User: The target is a Mrr restriction endonuclease-like protein from Streptomycetaceae: MSDDEEYLEKSPAAARMGKAAEYLVAASCILATGGELNVSTSLVDDEGVDLVFHRRGSSTTLAVQVKARMSTGTQVQQGKLMAFVRSQTFQPRSDLDMLFVAVDVERGAIMTAWLIPSATFEAMVTEPNSRGRYRFSASMKPDSKDRWTPFRLTAAELPGRVLDRLAEL

The starting binder is a nanobody: QVQLVESGGGLVQPGGSLRLSCAASRSINSDYVAGWYRQAPGKERESVASHPDDADAEYADSVKGRFTISRDNAKNTVYLQMNSLKPEDTAVYYCTTVDILRGERSWGQGTQVTVSS

Modelled complex:
């Protein structure tokens, strides 16, 4: 089974770990900003929006689709994050960002993140693969450079970048 | 907002070449991904080429090896060199840029390319 196929097959365990990553992102953003960021989730999960951020006192929101990979995975162990986005349901818009995160399962902590405006993601990927998926592949190594490096964030940087994105909307 | 104006489209025979140009109203340095899309009659608009300033260009499989995107940052101009043109390349070609950090896309008005004998 190819790496693409392995990551496309969702088990109940993979679904639980993905949901846990969303909670970790939300909690870290709330805590790091002293509650200036608040987070909600969609009741109906049919648009790929996992988290919705806003600042206290503002009606502006940033929708985020989260793709998480765990430190137990082969690619993360090799210092890479590889994830896939369905082309058929991907609809870029100004208030939607893609969030790719690598999670250290043992520490319960974010290792590396990429927060990418959805229109920028669309511009950086050219064609979906034969299975209708856009491939995201990026290096986690701090001294490396690839096309995704401008969006790469440490765990400490992510909450501030979310605030910056909200301020840009 | 970046304003984009395309030129260089036209009628060409199969096997021919064209160079499209796209003038931008401001600097399109590493803060922008430049690109070309096309839309054939009755089809969805599709990406043809993508050029981040500090990374290798990417191409649709259907044009790889025949088309080259480039840019001249001093002239704020993006180019698409199209060689070995085929009838299936007939489309309106659109220049586009995306401000990478804001995710704001700008489009040109498009230029027609027709490949016909």
């Amino acid at each position: 089974m190819s790496d693409d196929e392995e990551y496309l097959e969702k088990s109940p365990a993979a679904a639980r770990m993905g949901k846990a990553a969303e909670y970790l992102v939300a909690a870290s953003c709330i805590l790091a900003t002293g509650g200036e960021l608040n987070v909600s989730t969609s009741l109906v999960d049919d648009e790929g929006v996992d988290l919705v951020f806003h600042r206290r006192g503002s009606s502006t929101t940033l929708a985020v689709q989260v793709k998480a990979r765990m430190s137990t995975g082969t690619q993360v162990q090799q210092g890479k994050l590889m994830a896939f986005v369905r082309s058929q349901t991907f609809q870029p818009r100004s208030d939607l960002d893609m969030l790719f995160v690598a999670v250290d399962v043992e520490r319960g902590a974010i290792m590396t993140a990429w927060l990418i405006p959805s229109a920028t993601f669309e511009a950086m990927v050219t064609e979906p693969n034969s299975r209708g998926r856009y491939r995201f592949s990026a290096s986690m190594k701090p001294d490396s450079k690839d096309r995704w490096t401008p969006f790469r964030l440490t765990a400490a940087e992510l909450p501030g970048r979310v605030l910056d994105r909200l301020a840009e909307l | 907002q970046v304003q984009l104006v395309e030129s260089g489209g036209g009628l060409v025979q199969p096997g021919g070449s064209l160079r499209l140009s796209c003038a931008a109203s401001r600097s399109i340095n590493s803060d922008y991904v430049a690109g070309w899309y096309r839309q054939a009659p009755g089809k969805e608009r599709e990406s043809v080429a993508s050029h981040p300033d500090d990374a290798d260009a990417e191409y649709a499989d259907s044009v790889k090896g025949r088309f080259t995107i480039s840019r001249d940052n001093a002239k704020n101009t993006v180019y698409l060199q199209m060689n070995s043109l085929k009838p299936e390349d007939t489309a309106v070609y659109y220049c586009t840029t995306v401000d990478i950090l804001r995710g704001e896309r700008s489009w040109g008005q498009g230029t027609q390319v027709t490949v016909s004998s």

Where do they meet?

Advisor: The site includes the target's helical Ala119, Thr120, Ala123, Met124 and Phe151, with Thr126, Glu127 and Arg147 in loops. The nanobody reaches it mainly through CDR2 and CDR3. Numbering runs sequentially along each chain, not by an antibody scheme. All structures and binding changes here are computed predictions, not observations. Each variant edits the template, meaning the best binder so far.

User: Say whether Val33 to Met with Val98 to Pro raises binding.

Advisor: It doesn't; predicted binding falls sharply. Val33 in CDR1 rests against the target's Ala123 and Met124, and Val98 in CDR3 against Thr120 and Ala123. The variant has no reliable placement, so contacts cannot explain the loss.

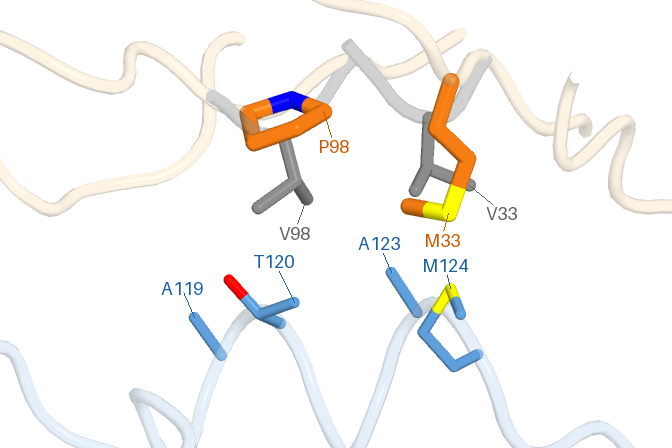
Val33 to Met and Val98 to Pro, overlaid on the template's pose near Ala123 and Met124, with old side chains gray, new ones orange and target residues blue. Only one of the repeated predictions is pictured each time, with dashes for its possible hydrogen bonds; the text counts only contacts that most of the models share.

User: What would you expect from Val98 to Ile with Ile100 to Phe?

Advisor: Expect much weaker binding. Ile100 in CDR3 lies against the target's Thr120 and Phe151. Both edits add bulk, so crowding is possible, but the new pose is too uncertain to tell.

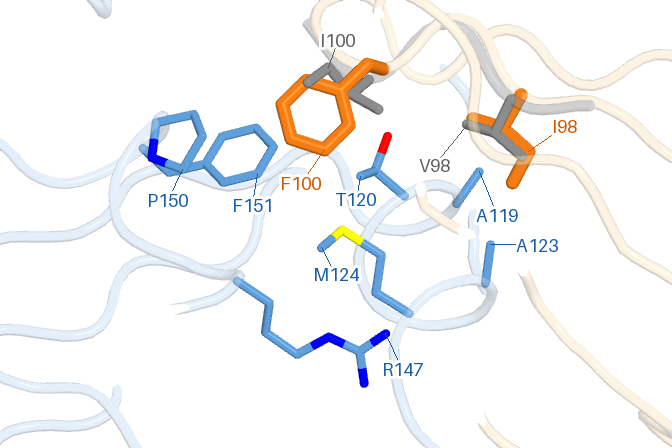
Val98 to Ile and Ile100 to Phe, with target Thr120, Ala123 and Phe151.

User: Does Asp54 to Gly with Ile100 to Met give the target a stronger partner?

Advisor: Yes, a far stronger one by prediction, and it becomes the template. Met100 keeps the backbone hydrogen bond to the target's Thr120 and the packing against Thr120 and Phe151, and adds Pro150. The binder's Pro52 also gains contact with target Arg147, and its Asp99 a backbone hydrogen bond to Thr120. Flexible methionine may fit better than branched isoleucine. Position 54 in CDR2 has no lasting contact either way, but could still contribute.

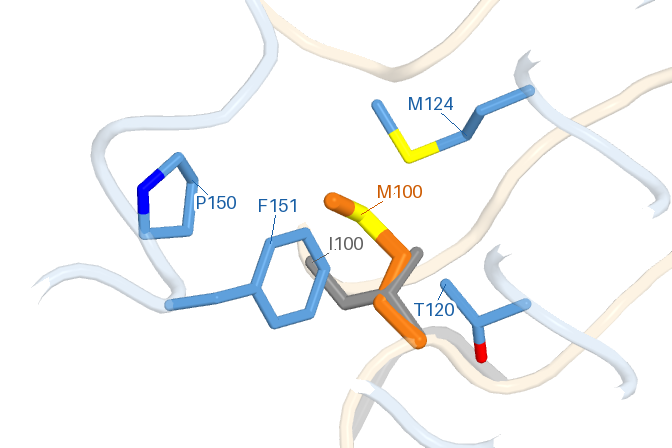
Ile100 to Met, with target Thr120, Pro150 and Phe151.

User: What's the binding outcome of Glu58 to Asp with Asp99 to Ser?

Advisor: A predicted improvement, and both edits carry forward. In CDR2, the shorter Asp58 trades a salt bridge with the target's Arg147 for packing and a hydrogen bond at Thr126. Ser99 sheds a charge while keeping the backbone bond to Thr120. Either edit could be responsible.

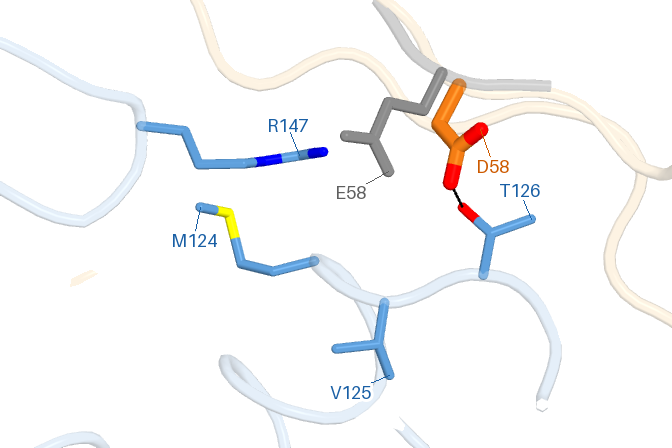
Glu58 to Asp, with target Thr126 and Arg147.

User: After Pro52 to Val and Ala55 to Phe, how well does this binder bind?

Advisor: Better than before, as modelled, making this the template. Val52 keeps proline's contacts with the target's Met124 and Arg147. Also in CDR2, Phe55 spreads across Lys145, Asp146 and Arg147, where alanine reaches only Arg147, so the ring may bury more surface. The binder's Ser50 gains a hydrogen bond to Thr126, and its Asp58 a salt bridge with Arg147.

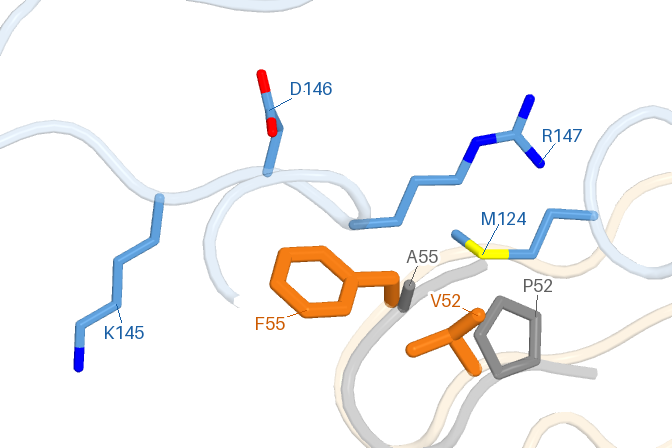
Pro52 to Val and Ala55 to Phe, with target Met124, Lys145, Asp146 and Arg147.

User: Does Asp58 to Leu with Tyr59 to Ile strengthen, weaken or preserve binding?

Advisor: Preserves it, by this estimate, so the template stays. Leu58 replaces aspartate's polar bonds with packing against the target's Val125, Thr126 and Arg147. Ile59 loses tyrosine's faint touch on Thr126, and the binder's Ser47 and Ser50 lose that residue too. Nonpolar contact may offset the missing bonds.

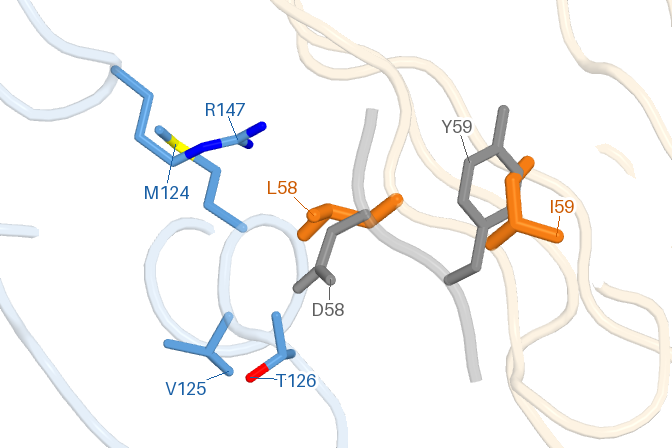
Asp58 to Leu and Tyr59 to Ile, with target Val125, Thr126 and Arg147.

User: Say whether Val33 to Ile with Gly103 to Trp raises binding.

Advisor: It doesn't; computed binding is far lower. Gly103 in CDR3 grazes the target's Pro117, Ala119 and Thr120. Tryptophan may not fit there, or isoleucine beside Ala123, but no dependable pose emerges to show it.

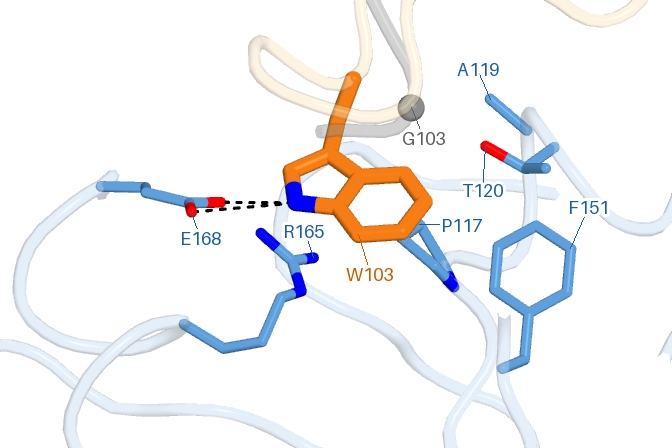
Gly103 to Trp, with target Pro117, Ala119 and Thr120.

User: What would you expect from Val52 to Asp with Tyr59 to Pro?

Advisor: Expect a large drop. Asp52 gains a salt bridge with the target's Arg147 but gives up valine's packing there and on Met124. Pro59 makes no stable contact, and binder residues 47, 50 and 58 lose interactions with Thr126. Charge beside methionine, or a backbone distorted by proline, may outweigh the new bridge.

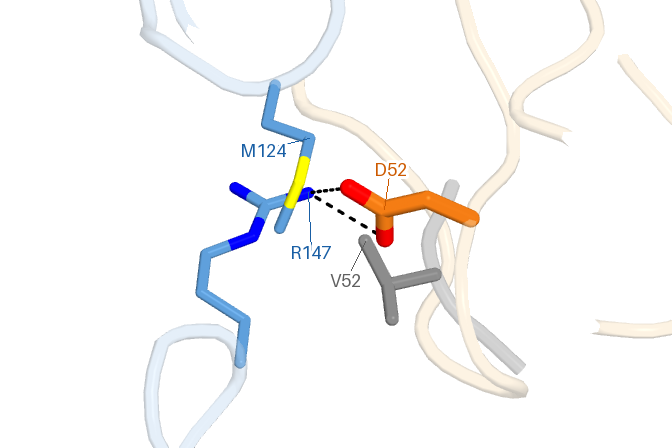
Val52 to Asp, with target Met124 and Arg147.

User: Does Tyr59 to Arg with Leu101 to Phe make a stronger partner?

Advisor: No, an equivalent one by prediction, so neither edit is kept. Arg59, like tyrosine, only brushes the target's Thr126. In CDR3, Phe101 retains leucine's contact with Phe151, adding Pro150 and a backbone hydrogen bond to Arg161. These extra contacts bring no evident gain.

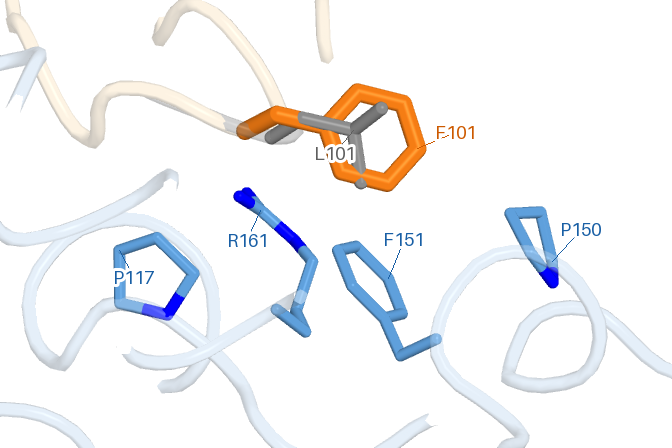
Leu101 to Phe, with target Pro150, Phe151 and Arg161.

User: What's the outcome of Ser50 to Asp with Asp58 to Tyr?

Advisor: A large reduction in predicted binding. The salt bridge with the target's Arg147 moves from position 58 to 50, and Tyr58 bonds to Glu127's backbone. Both positions lose their hydrogen bonds to Thr126, but so does the Leu58 variant, without penalty. The new charge or bulk may therefore matter more.

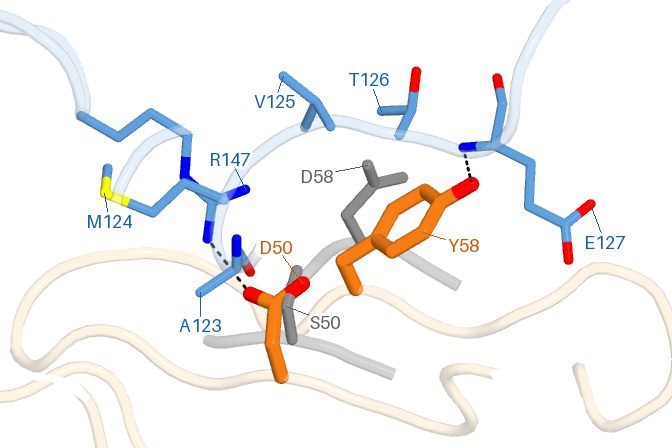
Ser50 to Asp and Asp58 to Tyr, with target Thr126, Glu127 and Arg147.

User: After Asp58 to Glu and Arg105 to Lys, how well does it bind?

Advisor: About as well as before, as modelled, and the template stands. Glu58 keeps the salt bridge with the target's Arg147 but leaves Thr126. Lys105 in CDR3 pairs with Glu122 just as arginine does, suggesting either positive charge serves.

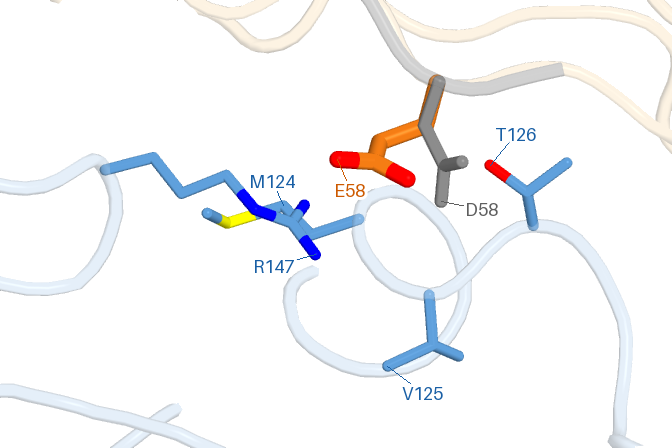
Asp58 to Glu, with target Thr126 and Arg147.

User: What's your best estimate for Phe55 to Pro with Gly103 to Ala?

Advisor: It weakens binding greatly, by this prediction. The edits remove the ring covering the target's Lys145 to Arg147 and add a methyl group near Ala119. Either could hurt, but the binder cannot be placed well enough to say.

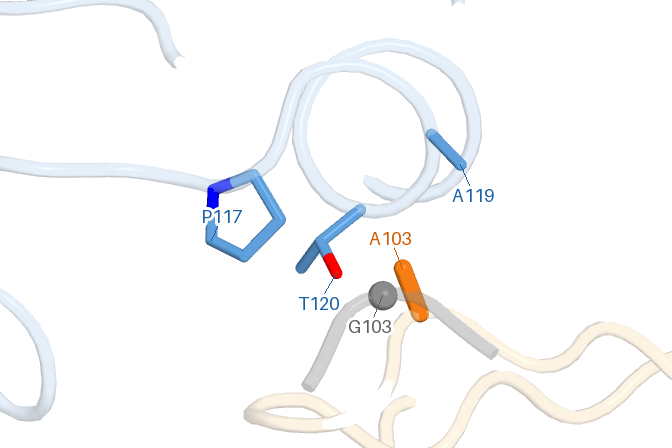
Gly103 to Ala, with target Pro117, Ala119 and Thr120.

User: Say whether Ser50 to Phe with Val52 to Phe raises binding.

Advisor: It doesn't; predicted binding drops steeply. Both rings touch the target's Met124, and Phe52 keeps Arg147 while adding Pro150. However, binder residues 47, 50 and 58 lose interactions with Thr126, and framework Asp61 loses its backbone bond to Glu127. Two large rings may push this edge of the interface apart.

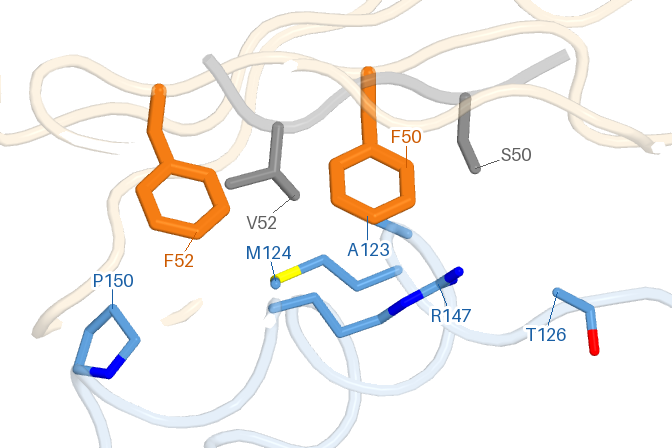
Ser50 to Phe and Val52 to Phe, with target Met124, Thr126, Arg147 and Pro150.

User: What would you expect from Phe55 to Trp with Val98 to Asp?

Advisor: Expect far weaker binding. Val98 sits against the target's Ala119, Thr120 and Ala123, where burying a charge could be costly, while tryptophan enlarges the ring beside Arg147. Without a trustworthy pose, the cause stays open.

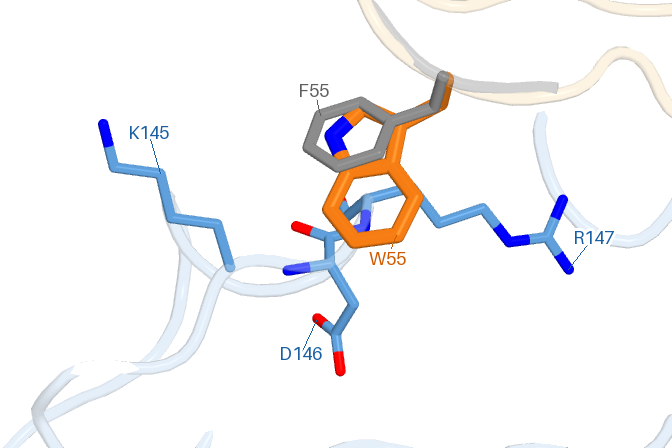
Phe55 to Trp, overlaid on the template's pose, with target Lys145, Asp146 and Arg147.

User: Does Asp58 to Glu with Met100 to Pro make a stronger partner?

Advisor: No, a much weaker one by prediction. Glu58 again keeps the target's Arg147 and leaves Thr126. Pro100 retains the Thr120 bond and Phe151 contact but loses Met124, which methionine touches in this template, and the binder's Val98 loses Ala119. Since Glu58 is tolerated alongside Lys105, short, rigid proline is the likelier cause, though it is not tested alone.

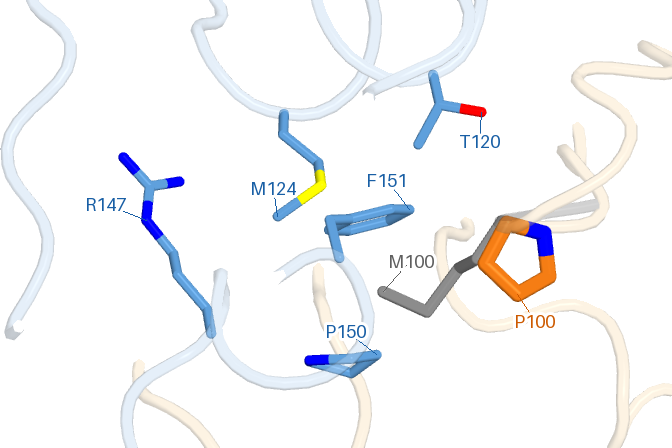
Met100 to Pro, with target Thr120, Met124 and Phe151.

User: Which design comes out best overall?

Advisor: The one carrying Pro52 to Val, Asp54 to Gly, Ala55 to Phe, Glu58 to Asp, Asp99 to Ser and Ile100 to Met. It is predicted to bind far better than the start, with a confidently modelled interface.

Its sequence is: QVQLVESGGGLVQPGGSLRLSCAASRSINSDYVAGWYRQAPGKERESVASHVDGFDADYADSVKGRFTISRDNAKNTVYLQMNSLKPEDTAVYYCTTVSMLRGERSWGQGTQVTVSS

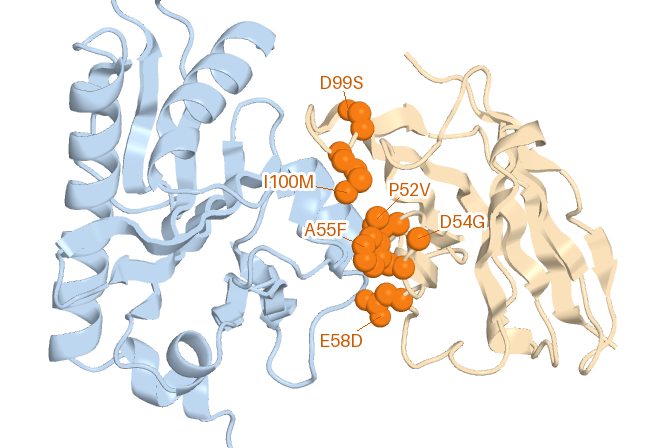
The whole final complex, with the target pale blue, the binder pale orange and side chains that differ from the start as orange spheres.

User: What does this target want from a binder?

Advisor: The predictions favor modest nonpolar side chains against the target's stretch from Ala119 to Met124: valines at binder positions 33, 52 and 98, and methionine at 100, which also reaches Phe151 alongside leucine or phenylalanine at 101. Binder residues 99 and 100 hold Thr120 through backbone hydrogen bonds.

Around that core, they favor the binder's Phe55 over the Arg147 loop, a small Ser50 beside Thr126, and a positive charge at 105 facing Glu122. Asp58 links Thr126 and Arg147, though glutamate and leucine appear tolerated.

Because the edits come in pairs, the cautions are inferences. The predictions disfavor added bulk at 33, 98 or Gly103, acids at 50, 52 or 98, rings at both 50 and 52, and proline at 55, 59, 98 or 100.